The target is an ATP-dependent RNA helicase from Chromatiaceae, possibly just one domain of it.

Target sequence: MRDDSIFDSDPILSRLDPQTIQQRLGTLIRAYLHTRSRIIARVVVRHIDGLCCHPGFHASPEERCVYRRLSREWRVLAELA

Starting nanobody, numbered sequentially along the chain: EVQLVESGGGLVQAGGSLRLSCAASGSISSDNGMGWYRQAPGKQRVVVASINSEGSARYSNSVKGRFTISRDNAKNTVYLQMNSLKPEDTAVYYCWLVLYLGRIYWGQGTQVTVSS

Here is the predicted structure of the unmutated complex.
Amino acid sequence: MRDDSIFDSDPILSRLDPQTIQQRLGTLIRAYLHTRSRIIARVVVRHIDGLCCHPGFHASPEERCVYRRLSREWRVLAELA
Amino acid sequence: EVQLVESGGGLVQAGGSLRLSCAASGSISSDNGMGWYRQAPGKQRVVVASINSEGSARYSNSVKGRFTISRDNAKNTVYLQMNSLKPEDTAVYYCWLVLYLGRIYWGQGTQVTVSS
């Protein structure tokens, strides 16, 4: 199985419920801690961004600010060697 | 809110040892990860070691066999035992905490300087 297919950035996130994206985020974060994969960190960033832009994500401005900050922080992790 | 406090950095001769500590305070979910990153002058930040709440540890290749990460869940404290230190280990070491929903907290950093 090719690793590239697992990390496809296709737009299916917009079709998922925000709760499903949040659950996948939890799974991805734990996977990052086990593998230390930059690819997984990039997928985490995509899920955070996809959640923030999701039309069904009903969050307060404060909650959205938290997720924007989280996206910036995970981008740092994605760039680490 | 969560705060991280690092301690244990300093100046040490090559071949020596240091033990870093990072205490997390505040409201912390049981499913979390803690770890250490370092950044040397003029270089990018690199991951050193991480440990999850179940005690599963991971290390970068540059520190395997020399560094040991551990944690005390009752105190929400992570430790980094650094043995056989080399000048290339000189860096600012940052503690981090990742909570279940992906919130990340970073320490202020502690300087480790290894002289030859």
């Amino acid at each position: 199985m090719r690793d590239d297919s697992i990390f496809d950035s296709d737009p299916i996130l917009s079709r998922l419920d925000p709760q499903t994206i949040q659950q996948r985020l939890g799974t991805l974060i734990r996977a990052y801690l086990h593998t230390r994969s930059r690819i997984i960190a990039r997928v985490v960033v995509r899920h955070i961004d996809g959640l923030c832009c999701h039309p069904g994500f009903h969050a307060s401005p404060e909650e959205r600010c938290v997720y924007r900050r989280l996206s910036r922080e995970w981008r740092v992790l994605a760039e680490l060697a | 809110e969560v705060q991280l406090v690092e301690s244990g950095g300093g100046l040490v001769q090559a071949g020596g040892s240091l033990r870093l500590s990072c205490a997390a305070s505040g409201s912390i979910s049981s499913d979390n990860g803690m770890g250490w990153y370092r950044q040397a002058p003029g270089k990018q930040r690199v991951v050193v070691a991480s440990i999850n709440s179940e005690g599963s540890a991971r290390y970068s290749n540059s520190v395997k066999g020399r560094f040991t990460i551990s944690r005390d869940n009752a105190k929400n404290t992570v430790y980094l035992q650094m043995n056989s230190l080399k000048p290339e280990d000189t860096a600012v070491y940052y503690c981090w905490l990742v909570l279940y929903l992906g919130r990340i907290y970073w320490g202020q950093g502690t300087q480790v300087t290894v002289s030859s």

Every structure and every judgment about binding here is computed, not measured.

The first variant changes asparagine 52 to phenylalanine and serine 56 to tyrosine in the binder's CDR2. Asn52 hydrogen-bonds to the target's His34, which Ser56 only grazes. It ranks lower than its parent, the starting design. No reliable pose emerges; the rings may crowd His34, and phenylalanine cannot make the side-chain hydrogen bond.

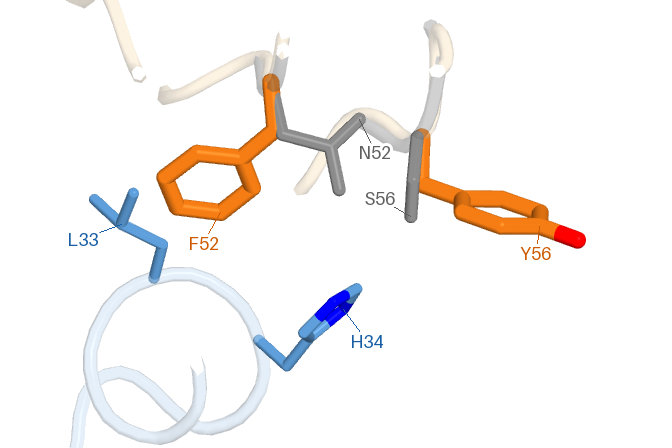
Asparagine 52 to phenylalanine and serine 56 to tyrosine near target Leu33 and His34, with old side chains gray, new ones orange and target residues blue. Only one of the repeated predictions is pictured each time, with dashes for its possible hydrogen bonds; the text counts only contacts that most of the models share.

The next variant pairs aspartate 31 to glycine in CDR1 with isoleucine 104 to phenylalanine in CDR3. Asp31 forms a salt bridge with the target's Arg30, while Ile104 rests against its Leu70, Glu73 and Trp74. Predicted affinity falls. The binder's placement becomes uncertain, and either the lost charge or the added bulk could be responsible.

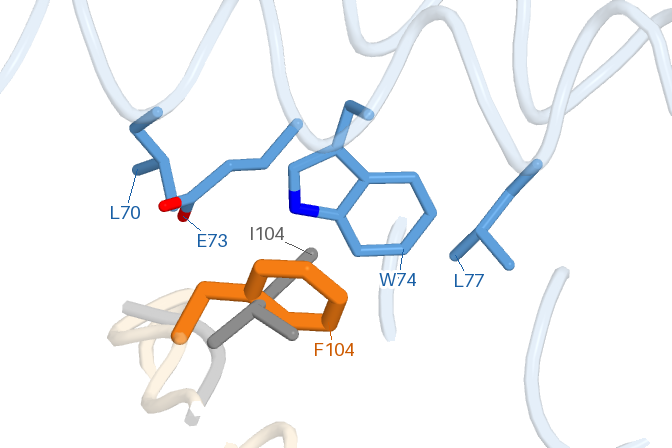
Isoleucine 104 to phenylalanine beside target Leu70, Glu73, Trp74 and Leu77.

Serine 50 to valine, at a CDR2 position that skims the target's Leu33 and Arg36, comes with isoleucine 104 to serine, at that same helical contact. This variant ranks far lower. It has no dependable pose; serine probably offers the helix too little nonpolar surface, though Val50 may share the blame.

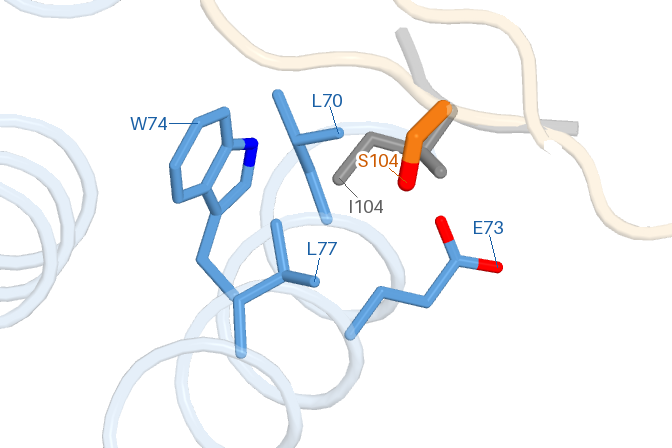
Isoleucine 104 to serine beside target Leu70, Glu73, Trp74 and Leu77.

Aspartate 31 to alanine, on its own, removes the carboxylate paired with the target's Arg30. Predicted affinity drops. The pose is again uncertain, suggesting that the salt bridge helps position the starting design.

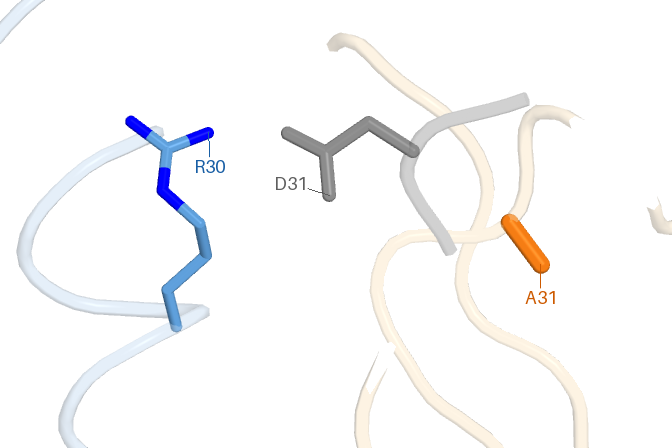
Aspartate 31 to alanine beside target Arg30.

Glycine 33 to leucine adds a side chain in CDR1, where the binder only brushes the target's Leu33. Predicted affinity rises sharply, and this variant becomes the parent. The new leucine lies against the target's Tyr32 and Arg36, and the binder's Trp96 now reaches target Leu77. Leucine probably fills space that glycine left empty, since both a tyrosine ring and an arginine's hydrocarbon stem welcome nonpolar neighbors.

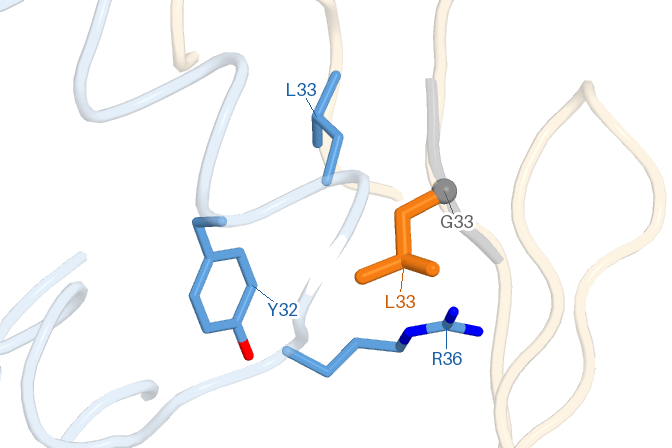
Glycine 33 to leucine among target Tyr32, Leu33 and Arg36.

Serine 50 to proline is now combined with isoleucine 104 to phenylalanine. In this parent, Ser50 lightly touches the target's Arg36, and Ile104 sits on its Glu73, Trp74 and Leu77. The result ranks far lower. No trustworthy pose is found; proline could distort the binder's strand, or phenylalanine could be too large.

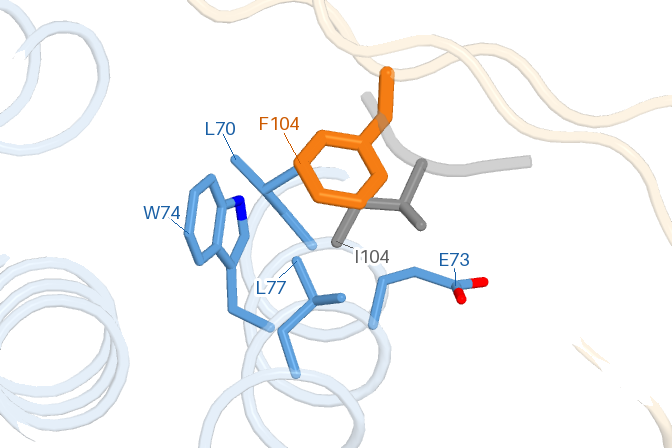
Isoleucine 104 to phenylalanine against target Leu70, Glu73, Trp74 and Leu77.

Another variant changes glutamate 54 to methionine and arginine 58 to aspartate in CDR2. Glu54 grazes the target's His34, and Arg58 leans on its Arg36 despite their shared positive charge. Predicted affinity falls steeply. Met54 settles on His34 and Asp58 still touches Arg36, but without a salt bridge. Elsewhere, binder Trp106 gains target Glu73 while binder Arg45 loses target Leu80. Position 58 may need length more than opposite charge, although the mutations cannot be separated.

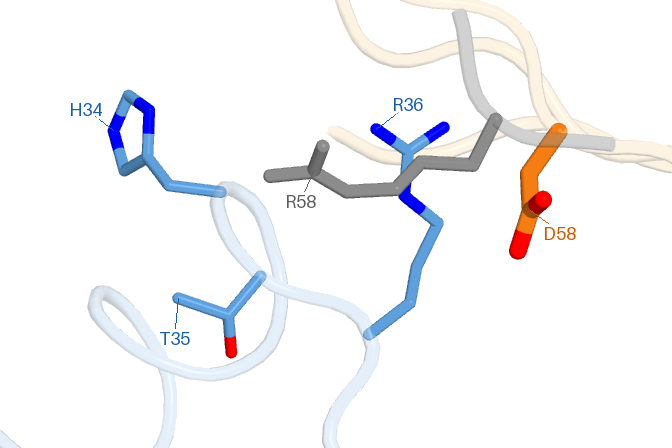
Arginine 58 to aspartate near target His34, Thr35 and Arg36.

Serine 50 to tyrosine alone enlarges the residue at the edge of the target's Arg36. It ranks far lower, with no credible pose. Together with the valine and proline variants, this suggests there is little room at position 50.

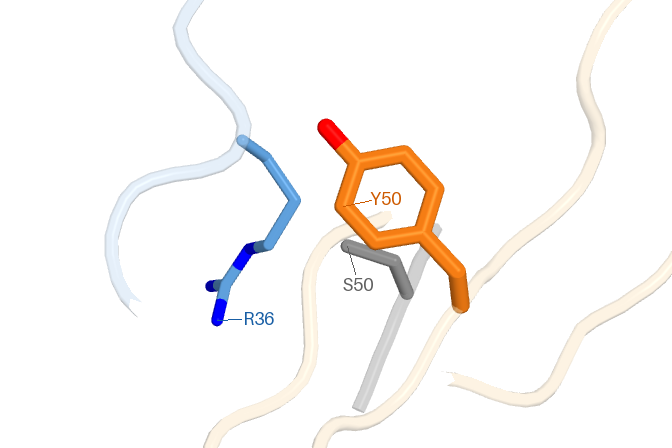
Serine 50 to tyrosine beside target Arg36.

Tryptophan 96 to leucine and isoleucine 104 to valine both shrink CDR3 residues. Trp96 contacts the target's Leu77, and Ile104 its Glu73, Trp74 and Leu77. Predicted affinity rises, and both mutations are carried forward. The smaller residues keep those contacts, Val104 adds a backbone hydrogen bond to Glu73, and binder Arg103 gains a salt bridge with Glu73 and contact with target Leu70. Binder Val47 and Trp106 lose target Leu80 and Val76, respectively. The pair plausibly lets the loop sit closer to the helix.

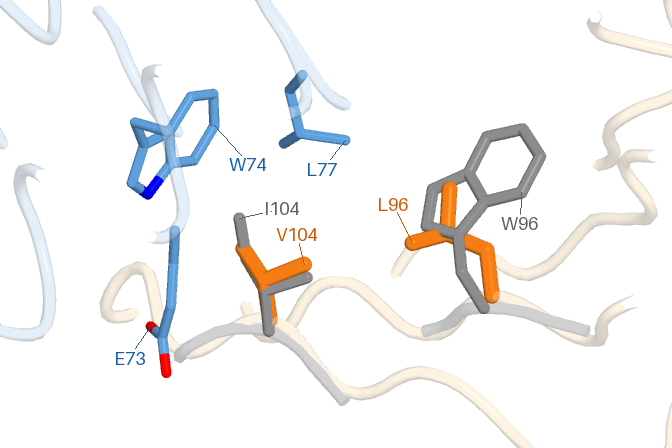
Isoleucine 104 to valine and tryptophan 96 to leucine against target Glu73, Trp74 and Leu77.

Next come glutamate 54 to glutamine and arginine 103 to glutamate. Glu54 skims the target's His34; Arg103 pairs with its Glu73 and lies along its Leu70 and like-charged Arg69. Predicted affinity holds about steady, and the parent stays. Gln54 still skims His34, while Glu103 only brushes Leu70. Relief from repulsion by Arg69 may offset the lost salt bridge.

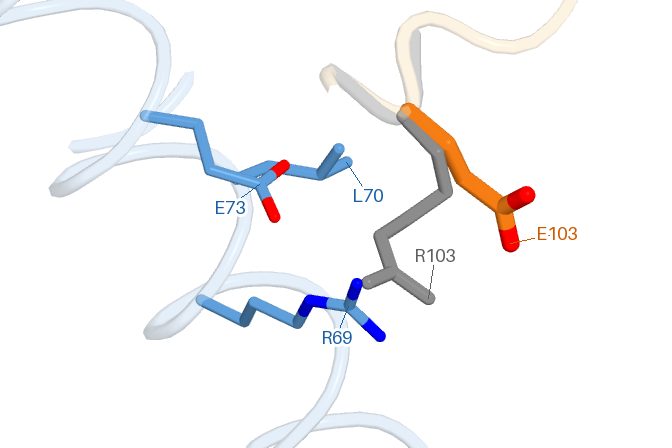
Arginine 103 to glutamate near target Arg69, Leu70 and Glu73.

Leucine 101 to asparagine accompanies arginine 103 to histidine. Leu101 grazes the target's Ile29, and Arg103 meets its Arg69, Leu70 and Glu73. This variant ranks far lower. The binder takes a different pose, with Asn101 just reaching target Thr27 and His103 lacking a steady partner. Since the previous variant tolerated losing Arg103, that loss alone is an unlikely explanation.

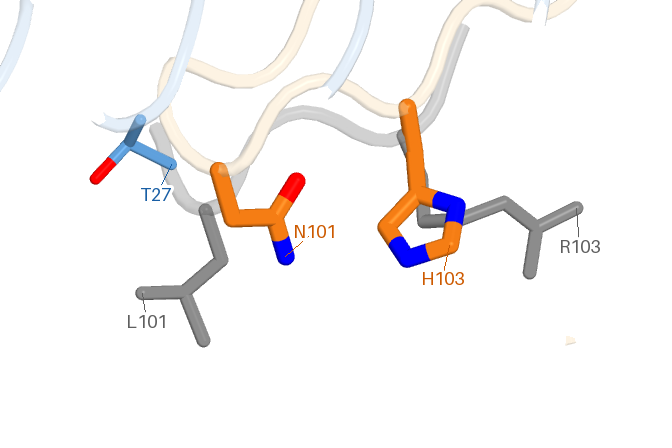
Arginine 103 to histidine and leucine 101 to asparagine, with target Thr27.

Serine 56 to arginine is tried with tyrosine 100 to leucine. Ser56 now hydrogen-bonds to the target's Arg36 through both backbone and side chain, and Tyr100 rests on its Arg30. Predicted affinity declines. Arg56 keeps only the backbone bond, Leu100 touches target Arg30 and Leu33, and binder Arg103 loses target Leu70 and Glu73. Trading a hydroxyl for a positive charge beside Arg36 is one plausible cost.

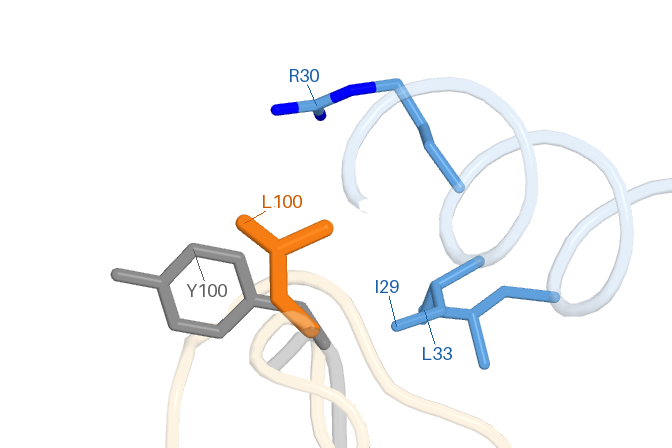
Tyrosine 100 to leucine near target Ile29, Arg30 and Leu33.

Aspartate 31 to tyrosine comes with valine 98 to leucine. By now Asp31 only brushes the target's Arg30 and Leu33, while Val98 nestles against its Leu33 and Trp74. The variant ranks far lower. Tyr31 and the binder's Leu33 both gain target Leu33, and Leu98 adds target Tyr32, but binder Arg103 leaves Leu70 and Glu73. The extra bulk may displace CDR3, so added contact need not mean a better fit.

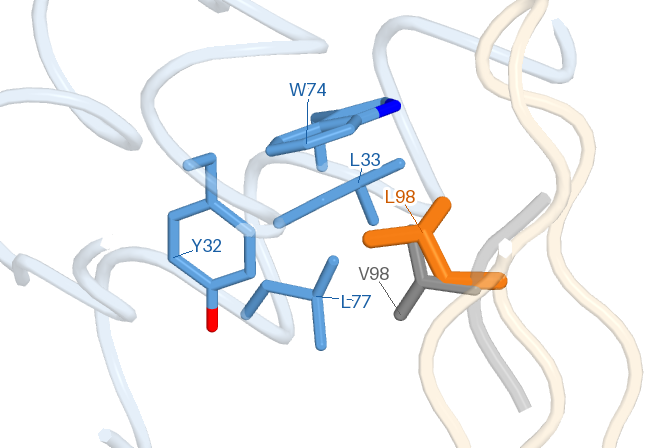
Valine 98 to leucine among target Tyr32, Leu33, Trp74 and Leu77.

Arginine 58 to lysine is paired with tyrosine 100 to aspartate. Arg58 hydrogen-bonds to the backbone of the target's Thr35 and presses on its Arg36, charge close to charge; Tyr100 lies on its Arg30. This variant ranks higher and becomes the parent. Lys58 keeps the bond and the packing without the close approach of like charges, while Asp100 merely grazes target Ile29 and Leu33. Eased repulsion is a possible reason, but neither mutation can be credited separately.

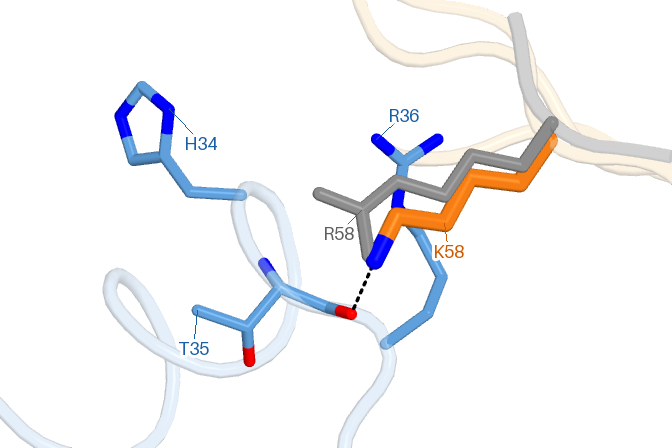
Arginine 58 to lysine near target His34, Thr35 and Arg36.

Asparagine 52 to tyrosine replaces a residue that now hydrogen-bonds to the backbone of the target's Leu33. Predicted affinity falls. Tyr52 lies against target Leu33 and His34 and bonds to His34 instead, while binder Arg103 loses its salt bridge. As with the earlier phenylalanine, a ring may fit here less well than a compact amide.

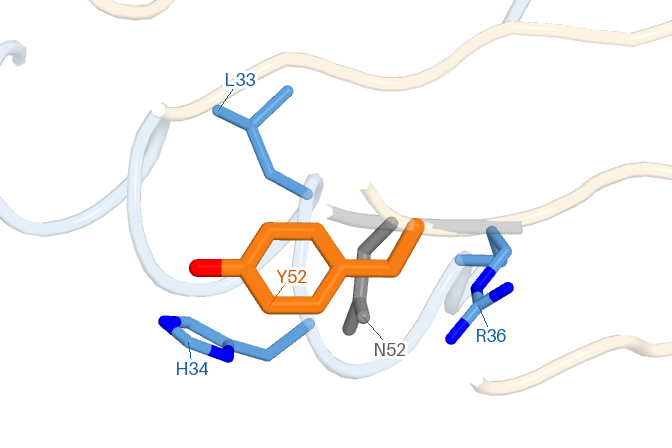
Asparagine 52 to tyrosine near target Leu33, His34 and Arg36.

Leucine 33 to aspartate puts a charge where the binder meets the target's Tyr32 and Arg36. Down goes predicted affinity, by a wide margin. Asp33 forms a salt bridge with Arg36, which binder Asn52 also now touches, but the Tyr32 contact and the salt bridge from binder Arg103 disappear. As the comparison with glycine suggested, nonpolar packing seems to be what matters here.

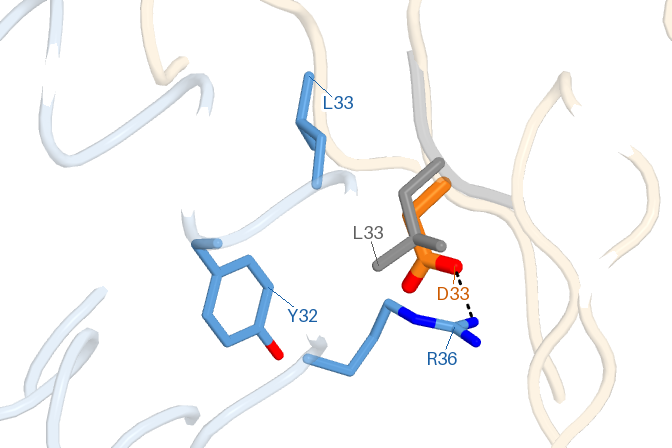
Leucine 33 to aspartate among target Tyr32, Leu33 and Arg36.

Aspartate 31 to isoleucine joins valine 104 to phenylalanine. Asp31 skims the target's Arg30 and Leu33; Val104 sits on its Glu73, Trp74 and Leu77, with a backbone bond to Glu73. The variant ranks far lower. Ile31 finds no steady partner, and Phe104 keeps the packing but not the bond. Despite new contacts around target Leu33 and Arg36, binder Leu33, Leu96 and Val98 lose Tyr32, Leu77 and Trp74, respectively. The ring may wedge the surfaces apart, though it is never tested alone.

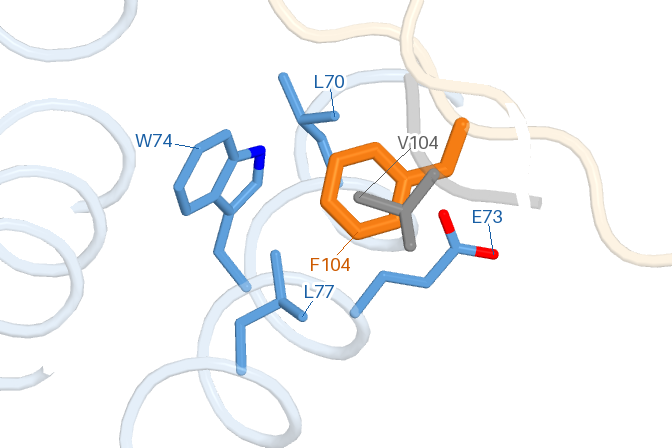
Valine 104 to phenylalanine against target Leu70, Glu73, Trp74 and Leu77.

The best design overall carries glycine 33 to leucine, arginine 58 to lysine, tryptophan 96 to leucine, tyrosine 100 to aspartate and isoleucine 104 to valine. It ranks far higher than the start, and its interface is predicted with confidence.

Final sequence: EVQLVESGGGLVQAGGSLRLSCAASGSISSDNLMGWYRQAPGKQRVVVASINSEGSAKYSNSVKGRFTISRDNAKNTVYLQMNSLKPEDTAVYYCLLVLDLGRVYWGQGTQVTVSS

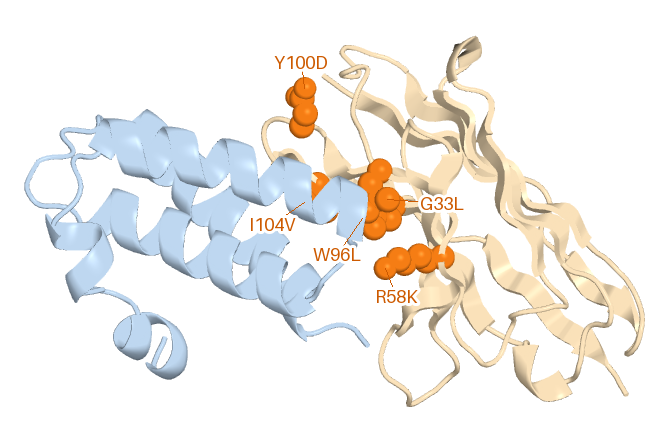
The whole final complex, with the target pale blue, the binder pale orange and side chains that differ from the start as orange spheres.

Around the target's Tyr32 to Arg36, the predictions favor a nonpolar leucine at binder position 33, the best-supported single gain. They favor small polar residues at 50, 52 and 56, and lysine at 58, with hydrogen bonds to target Arg36 and the backbone of Leu33 and Thr35.

Along the target's Glu73, Trp74 and Leu77, they favor modest aliphatic side chains, as in binder Leu96, Val98 and Val104, with backbone hydrogen bonds from Gly102 and Val104. Binder Arg103 pairs with Glu73 but appears replaceable by glutamate, and framework Tyr37, Val47 and Trp106 cover the target's Leu80 and Ala81. The predictions argue against aromatic rings at 50 and 52, aspartate at 33 and, on evidence from paired mutations only, aspartate at 58, extra bulk at 98, and phenylalanine or serine at 104.